The target is SAMN02745146_0590, a UPF0102 family protein from Cytophagales. Its site is a largely helical stretch near the N-terminus, rich in alanine, together with neighbouring strands and a loop.

Target sequence: MASAAHLLGQAGEAAAAAHLIAQGYTIVRRNYRYRRAEVDLIAQHGSKLLVFVEVKARSSAQFGHPEEFVTERKRQLFGLAAEQYQEEVDWQGDIRFDILALLQVADGFRINHFEDAFY

The binder is a nanobody, numbered sequentially along its chain, and it starts as: EVQLVESGGGLVQAGGSLRLSCAASGFTSGYVGDGWYRQAPGKQRVVVASIFFNDVIYYANSVKGRFTISRDNAKNTVYLQMNSLKPEDTAVYYCARGTYSNYYAKFSWGQGTQVTVSS

Predicted structure:
């Protein structure tokens, strides 16, 4: 049980990063923390788009709507961290909040990428 | 498609050292990272150490400071240097490689190598 969770957590974050790179993003930050907020991945597409990504791994085939992956408290914290990161790097482009939903399967993960999933 | 072969296991006294090797052959597309896992009799397989495509490294708390994961890209080989071995390190050690393509992250496993640490 605990061993399976360790395997999934590390492999899931690596798989999410690999997915974003394959889709043309650059990973600019991992596990960004500001006060109580934490953002799993921050990715950049070109010079104009910065994406703040929540990674959710599940063993169940049932995925709800993107809103069901992220609580209102999490949305508020994500926004706080995003604002701080934009100031930190003097970002002048657009931003987007994404969810990468990972379904555990026998030999890995199926990835579902929800672009612009919350704000 | 990728074949992984572990070697370097054996019997060693507590306090001793072993170096495990994981030789990969075959073509790897979408490389994510490699990891060492272990399974003690009657227990679940757990992560020991991982090294990802961007050289980020993870260690389980139980081995931190004693084990070192490394990679030789020219030889397509991942190593686990195990120092200060304890009887509780006794397990079958497995190497795994993670890959990503087309919304799917997949893991390939070696056959395992036995490590036995005697008192």
């Amino acid at each position: 049980m605990a061993s399976a969770a360790h395997l999934l957590g590390q492999a899931g974050e690596a798989a999410a990063a690999a997915h974003l790179i394959a889709q043309g993003y650059t990973i600019v930050r991992r596990n960004y923390r500001y006060r109580r907020a934490e953002v799993d991945l921050i990715a950049q597409h070109g010079s104009k788009l910065l994406v703040f990504v929540e990674v959710k791994a599940r063993s169940s085939a049932q995925f709800g709507h993107p809103e069901e992956f992220v609580t209102e408290r999490k949305r508020q914290l994500f926004g706080l961290a995003a604002e701080q990161y934009q100031e930190e790097v003097d970002w002048q482009g657009d931003i987007r909040f994404d969810i990468l939903a990972l379904l555990q399967v026998a030999d890995g993960f199926r990835i579902n990428h929800f672009e612009d999933a919350f704000y | 498609e990728v074949q992984l072969v572990e070697s370097g296991g054996g019997l060693v006294q507590a306090g001793g050292s072993l170096r495990l090797s994981c030789a990969a052959s075959g073509f790897t597309s979408g490389y994510v990272g490699d990891g060492w896992y272990r399974q003690a009799p009657g227990k679940q397989r757990v992560v020991v150490a991982s090294i990802f495509f961007n050289d980020v490294i993870y260690y389980a708390n139980s081995v931190k400071g004693r084990f070192t994961i490394s990679r030789d890209n020219a030889k397509n080989t991942v190593y686990l240097q195990m120092n200060s071995l304890k009887p509780e390190d006794t397990a079958v050690y497995y190497c795994a490689r993670g890959t990503y393509s087309n919304y799917y992250a997949k893991f390939s496993w070696g056959q395992g190598t036995q490590v036995t640490v005697s008192s």

Every structure and outcome here expresses a prediction model's view of the interface, and none is a laboratory measurement. Each design is compared with the parent sequence, the best so far, and its swaps carry forward only if it comes out ahead.

What happens with Phe52 to Leu and Tyr58 to His, both in CDR2? The design comes out about level in the prediction. Neither position holds a steady contact with the target before or after, which may explain the indifference.

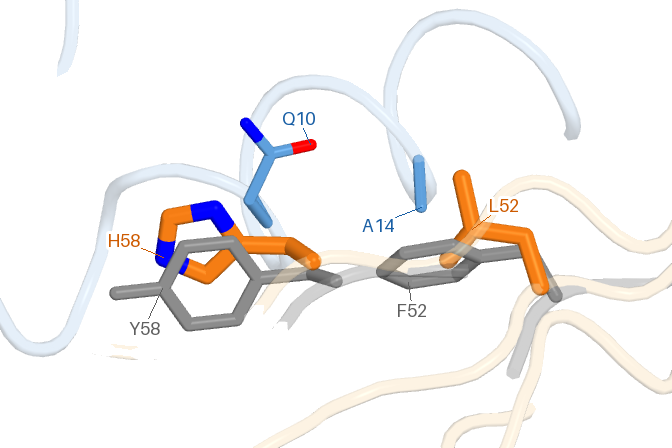
Phe52 to Leu and Tyr58 to His, with old side chains gray, new ones orange, and target Gln10 and Ala14 blue. Each close-up shows one of several predicted models, with close polar atoms joined by dashes; the description keeps to bonds found in a majority of the models.

How about Val32 to Leu, Tyr100 to Gln and Lys106 to Tyr? This design is far less likely to bind, by the model. In the parent sequence, Val32 touches target Ala18 and Lys106 touches target Asp107, while Tyr100 lies against target His19, Ala22 and Ile111 and hydrogen-bonds to the histidine. The variant cannot be placed reliably, so no single swap takes the blame.

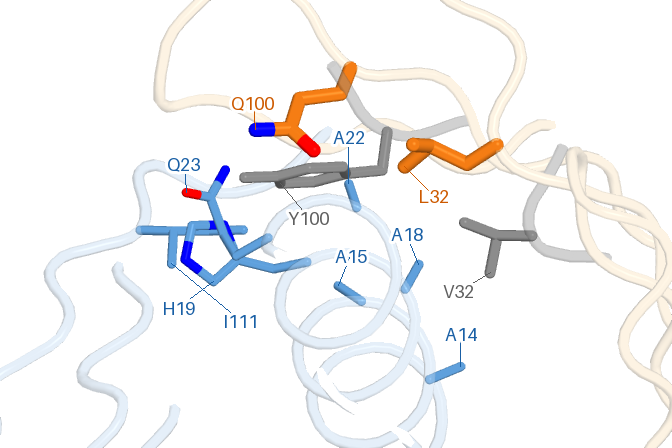
Tyr100 to Gln and Val32 to Leu, with target Ala18, His19 and Ala22.

Suppose CDR3 takes Tyr100 to Phe, Tyr103 to Met and Ala105 to Ser? It falls far behind in the prediction, with no dependable placement. Phenylalanine lacks the hydroxyl of Tyr100, methionine replaces a ring lying on target His19 and Ile111, and serine brings polarity to the contact with target Ala15. Any of these could matter.

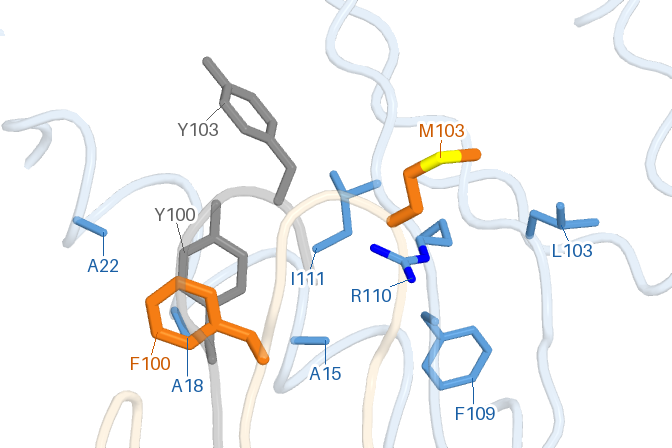
Tyr100 to Phe and Tyr103 to Met, laid onto the parent's pose, with target Ala22 and Ile111.

What do Ala105 to Asp and Lys106 to Arg do? They make binding far less likely, by the model, and leave the pose uncertain. Ala105 rests on target Ala15 while its backbone hydrogen-bonds to that of target Phe109, so a charge is probably costly in this nonpolar spot.

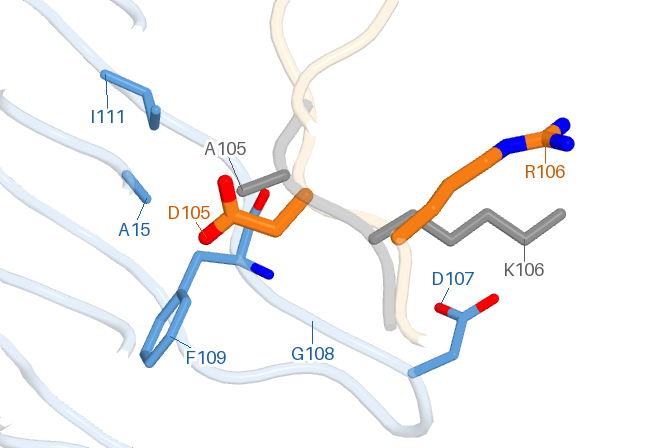
Ala105 to Asp and Lys106 to Arg, laid onto the parent's pose, with target Ala15, Asp107 and Phe109.

And Phe52 to Met with Ala105 to Gly? The prediction puts the design far behind and settles on no pose. Glycine removes the methyl that meets target Ala15, and it may loosen the backbone that pairs with target Phe109.

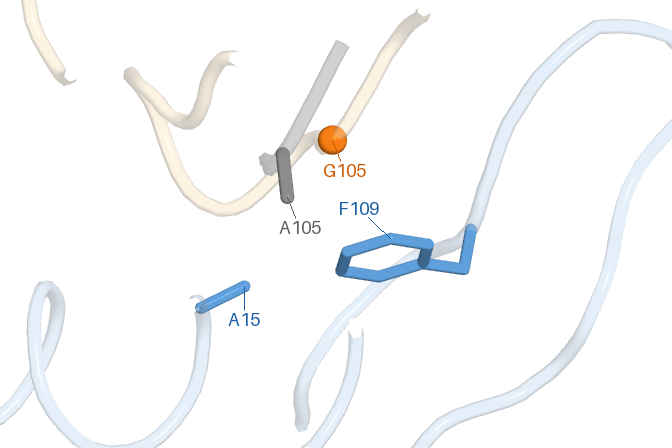
Ala105 to Gly, with target Ala15 and Phe109.

What if Ala105 to Gly comes with Tyr58 to Phe instead? Again the design is far less likely to bind, by the model, and its pose is unclear. Neither Phe52 nor Tyr58 has a steady target contact in the parent sequence, so the shared glycine is the likelier cause in both designs.

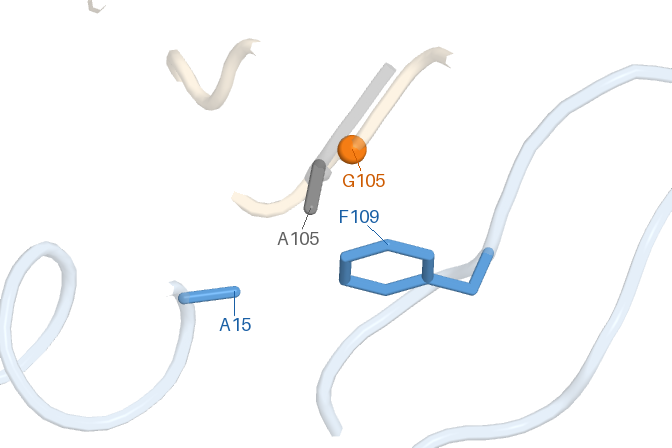
Ala105 to Gly, shown beside target Ala15 and Phe109.

Where do Asn54 to Ser, Tyr104 to Leu and Phe107 to Ile lead? To a rough tie in the prediction, in a shifted pose. Leu104 lacks the tyrosine's hydrogen bond to target Asp107 but stays against target Phe109 and Arg110. Position 107 trades target Asp107 and Phe109 for Ala14 and Ala15, while position 54 remains without a steady partner. New contacts seem to offset the lost ones.

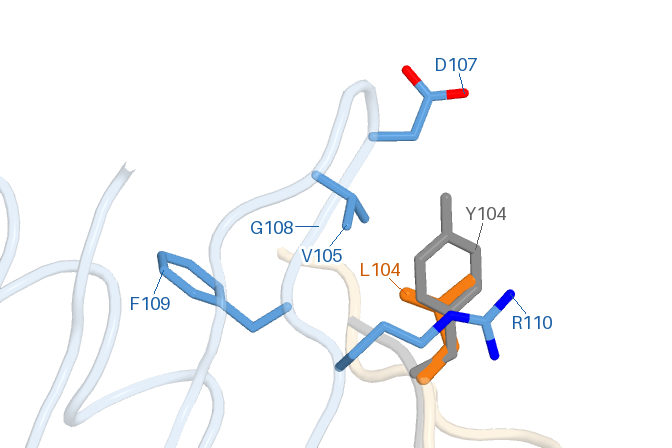
Tyr104 to Leu, with target Asp107, Phe109 and Arg110.

What about Tyr100 to Met with Phe107 to Gly? This pair comes out far behind in the prediction, without a trustworthy pose. Two rings vanish together, one from target His19 and the other from target Phe109, plausibly weakening both ends of the CDR3 contact.

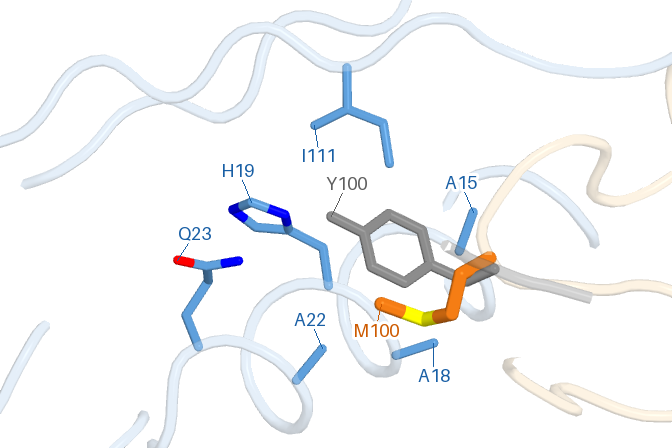
Tyr100 to Met, laid onto the parent's pose, with target His19, Ala22 and Ile111.

How do Asn54 to Trp, Tyr58 to Thr and Lys106 to Met fare? The design is more likely to bind, by the model, and becomes the parent sequence. Two previously idle positions engage: Trp54 covers target Ala14, Ala17 and Arg30, and Thr58 meets target Gln10. Met106 only grazes the target loop, and Ala105 loses target Ala15. Small helix residues leave room for a large nonpolar partner, so tryptophan is a plausible contributor, though it is not tested alone.

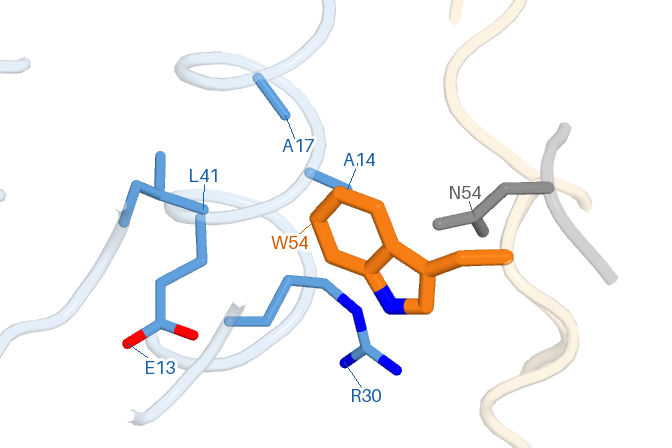
Asn54 to Trp, with target Ala14, Ala17 and Arg30.

What follows from Tyr103 to Arg and Phe107 to Tyr? The design drops far behind in the prediction. Both positions keep their backbone hydrogen bonds, but Arg103 gives up target His19 and sits near the like charge of target Arg110. Tyr107 loses the phenylalanine's contacts with target Leu7, Ala11, Gly108 and Phe109. Backbone pairing alone appears insufficient.

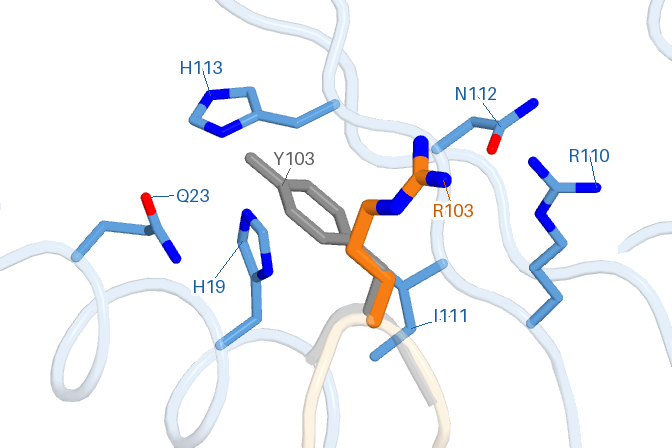
Tyr103 to Arg, with target His19, Arg110 and Ile111.

What of Tyr31 to Gly, Trp54 to Arg and Thr58 to Leu? Binding is less likely, by the model, and the pose moves. Gly31 loses a faint touch on target Ala18, and Arg54 keeps none of the tryptophan's contacts. Leu58 reaches target Ile27 and Arg30, apparently without making up the loss.

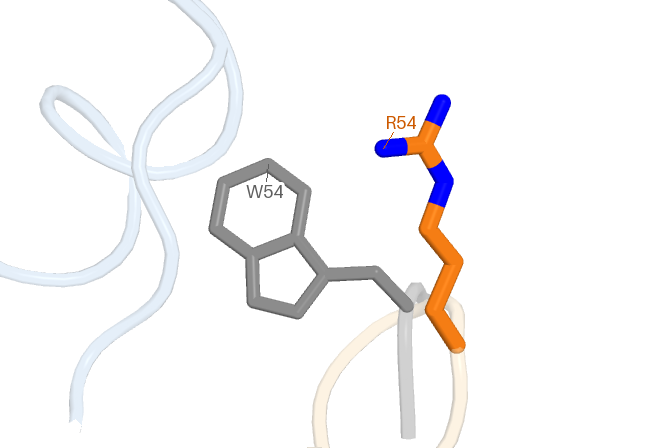
Trp54 to Arg, with the parent binder laid onto the new pose.

How does the model take Tyr104 to Arg with Phe107 to Asp? It puts the design far behind and cannot place it with confidence. Both rings lie against target Gly108 and Phe109 in the parent sequence, and charged side chains are probably poor substitutes on that surface.

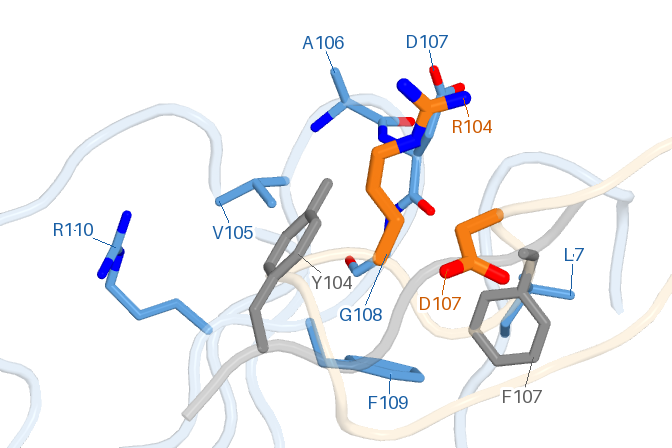
Tyr104 to Arg and Phe107 to Asp, laid onto the parent's pose, with target Asp107, Phe109 and Arg110.

Suppose the swaps are Ala105 to Val and Met106 to Lys? The design comes out ahead in the prediction and is the new parent sequence. Val105 keeps the contact and backbone bond with target Phe109 and also reaches target Ala15, suggesting that a slightly larger nonpolar group fills the space better. Lys106, like the methionine, only brushes the target, though its share cannot be separated.

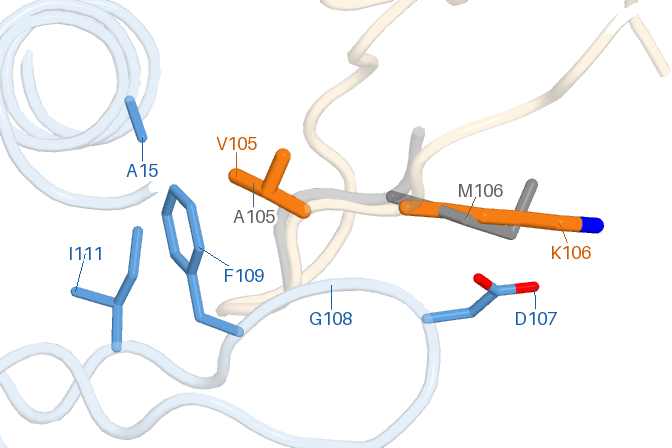
Ala105 to Val and Met106 to Lys, with target Ala15, Asp107 and Phe109.

What comes of Phe53 to Gly and Phe107 to Gln? The design is less likely to bind, by the model. Gly53 abandons target Ala17, Ala18 and Ile21. Gln107 retains the backbone bond to target Asp107 but no longer covers target Gly108 and Phe109. Lost nonpolar contact is the likely cost.

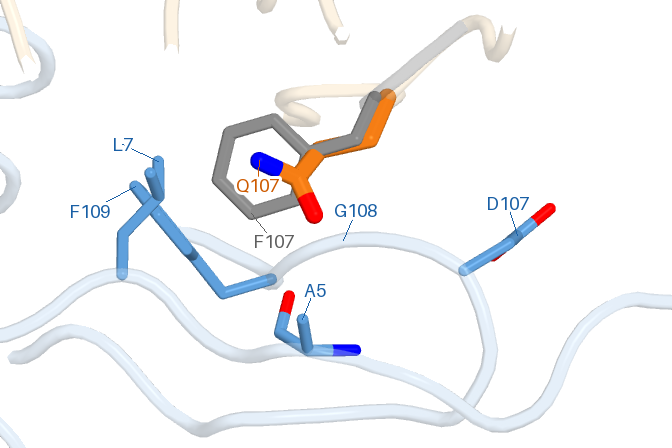
Phe107 to Gln, with target Asp107, Gly108 and Phe109.

And Phe53 to Val with Tyr100 to Asn? The prediction leaves this design far behind, with its placement in doubt. Both side chains shrink, and asparagine is probably too short and polar to span target Ala18, His19, Ala22 and Ile111 as tyrosine does.

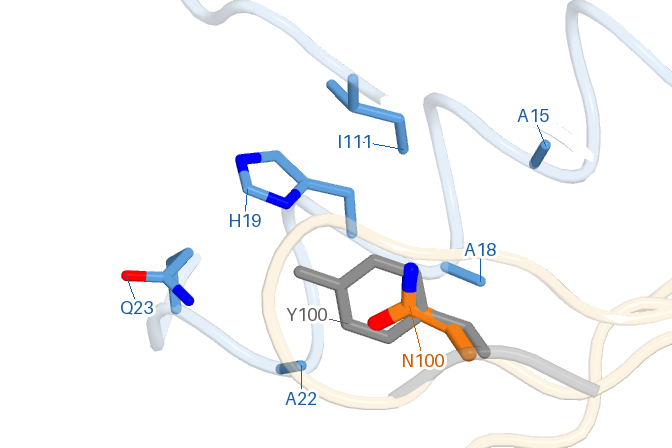
Tyr100 to Asn, with target Ala18, His19, Ala22 and Ile111.

Where do Phe53 to Leu and Trp54 to Leu land? Ahead in the prediction, so both enter the parent sequence. Leu53 keeps target Ala17 and Ala18 but releases Ile21. Leu54 keeps target Arg30 and exchanges Ala17 for Ile27. Elsewhere, Phe107 gains target Leu8 and Thr58 leaves target Gln10. Fit seems to count for more than bulk here.

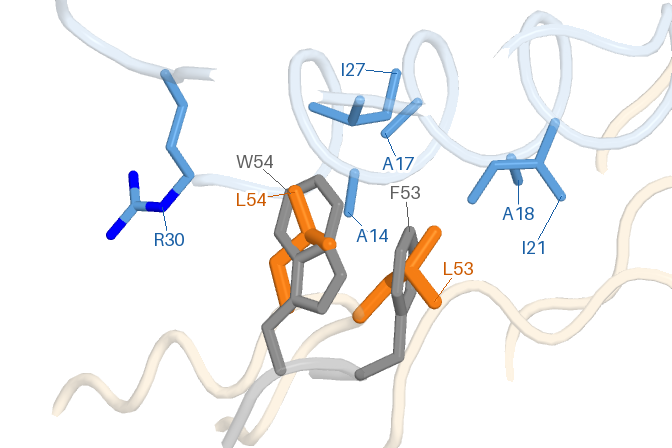
Phe53 to Leu and Trp54 to Leu, with target Ala17, Ala18, Ile27 and Arg30.

What about Leu54 to Glu, Tyr103 to Asn and Val105 to Thr? Together they make binding far less likely, by the model, and shift the pose. Glu54 loses target Ile27 and Arg30, Asn103 loses target His19, and Thr105 no longer rests on target Phe109. The backbone bonds survive, which points to the polar side chains.

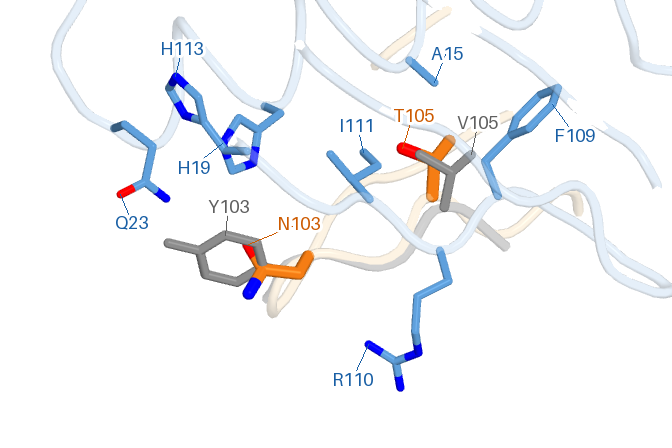
Val105 to Thr and Tyr103 to Asn, with target Ala15, His19 and Phe109.

How do Phe52 to Asp, Leu53 to Phe and Phe107 to Tyr compare? They come out behind in the prediction. Asp52 forms a salt bridge with target Arg30 but loses target Gln10 and Ala11. Phe53 regains target Ile21, while Tyr107 loses target Leu8 and Ala11. The gains apparently do not repay the lost contact along the helix.

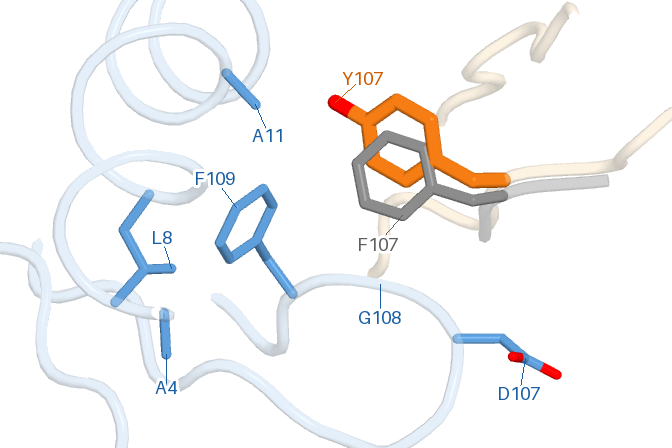
Phe107 to Tyr, with target Leu8, Ala11 and Phe109.

What happens with Val56 to Gln and Tyr100 to Gln? The design is far less likely to bind, by the model. Gln56 still touches target Arg30. Gln100 touches only target His19, losing the hydrogen bond along with target Ala18, Ala22 and Ile111, which makes it the stronger suspect.

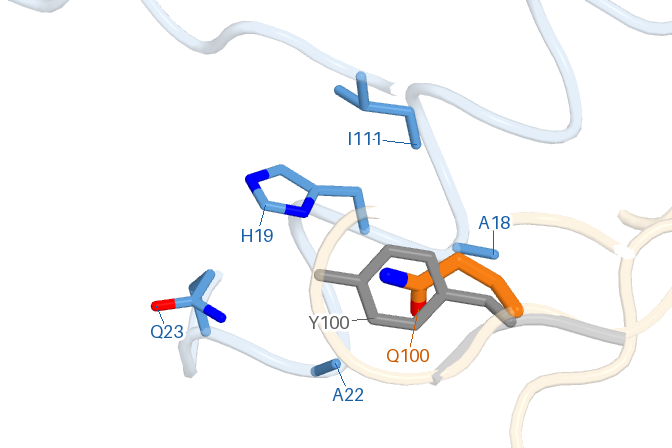
Tyr100 to Gln, with target Ala18, His19, Ala22 and Ile111.

The best design of the series differs from the start by Phe53 to Leu, Asn54 to Leu, Tyr58 to Thr and Ala105 to Val. It comes out far ahead of the start in the prediction, with a confidently modelled interface.

Its sequence is: EVQLVESGGGLVQAGGSLRLSCAASGFTSGYVGDGWYRQAPGKQRVVVASIFLLDVITYANSVKGRFTISRDNAKNTVYLQMNSLKPEDTAVYYCARGTYSNYYVKFSWGQGTQVTVSS

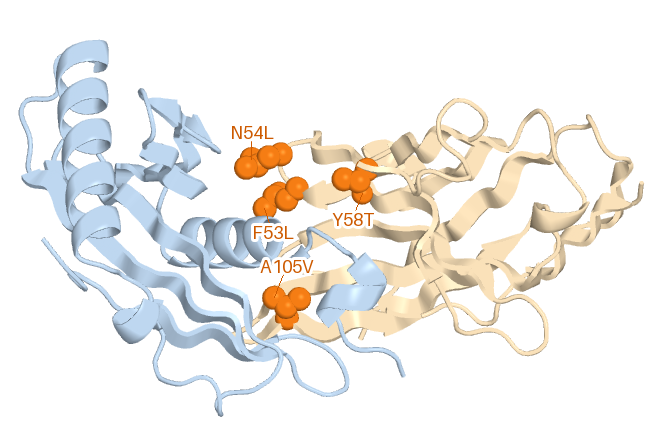
The final complex, with the target pale blue, the binder pale orange and side chains that differ from the start as orange spheres.

So what does this target want? The predictions favor a CDR3 whose backbone at positions 103, 105 and 107 pairs with target Ile111, Phe109 and Asp107, while its side chains cover the helix. That means tyrosines at 100 and 103 beside target His19, a compact nonpolar valine at 105, and phenylalanine at 107, although isoleucine is tolerated there in a shifted pose. In CDR2 they favor Phe52 and leucines at 53 and 54, spanning the target's helix alanines and its Ile27 and Arg30. Binder positions 58 and 106 appear more forgiving.

Because the swaps come in groups, these preferences are inferences. With that caution, the predictions argue against replacing binder Tyr100 or Tyr103, placing glycine or polar residues at 105 or 107, shrinking 53 below leucine, and putting charges at 52 or 54.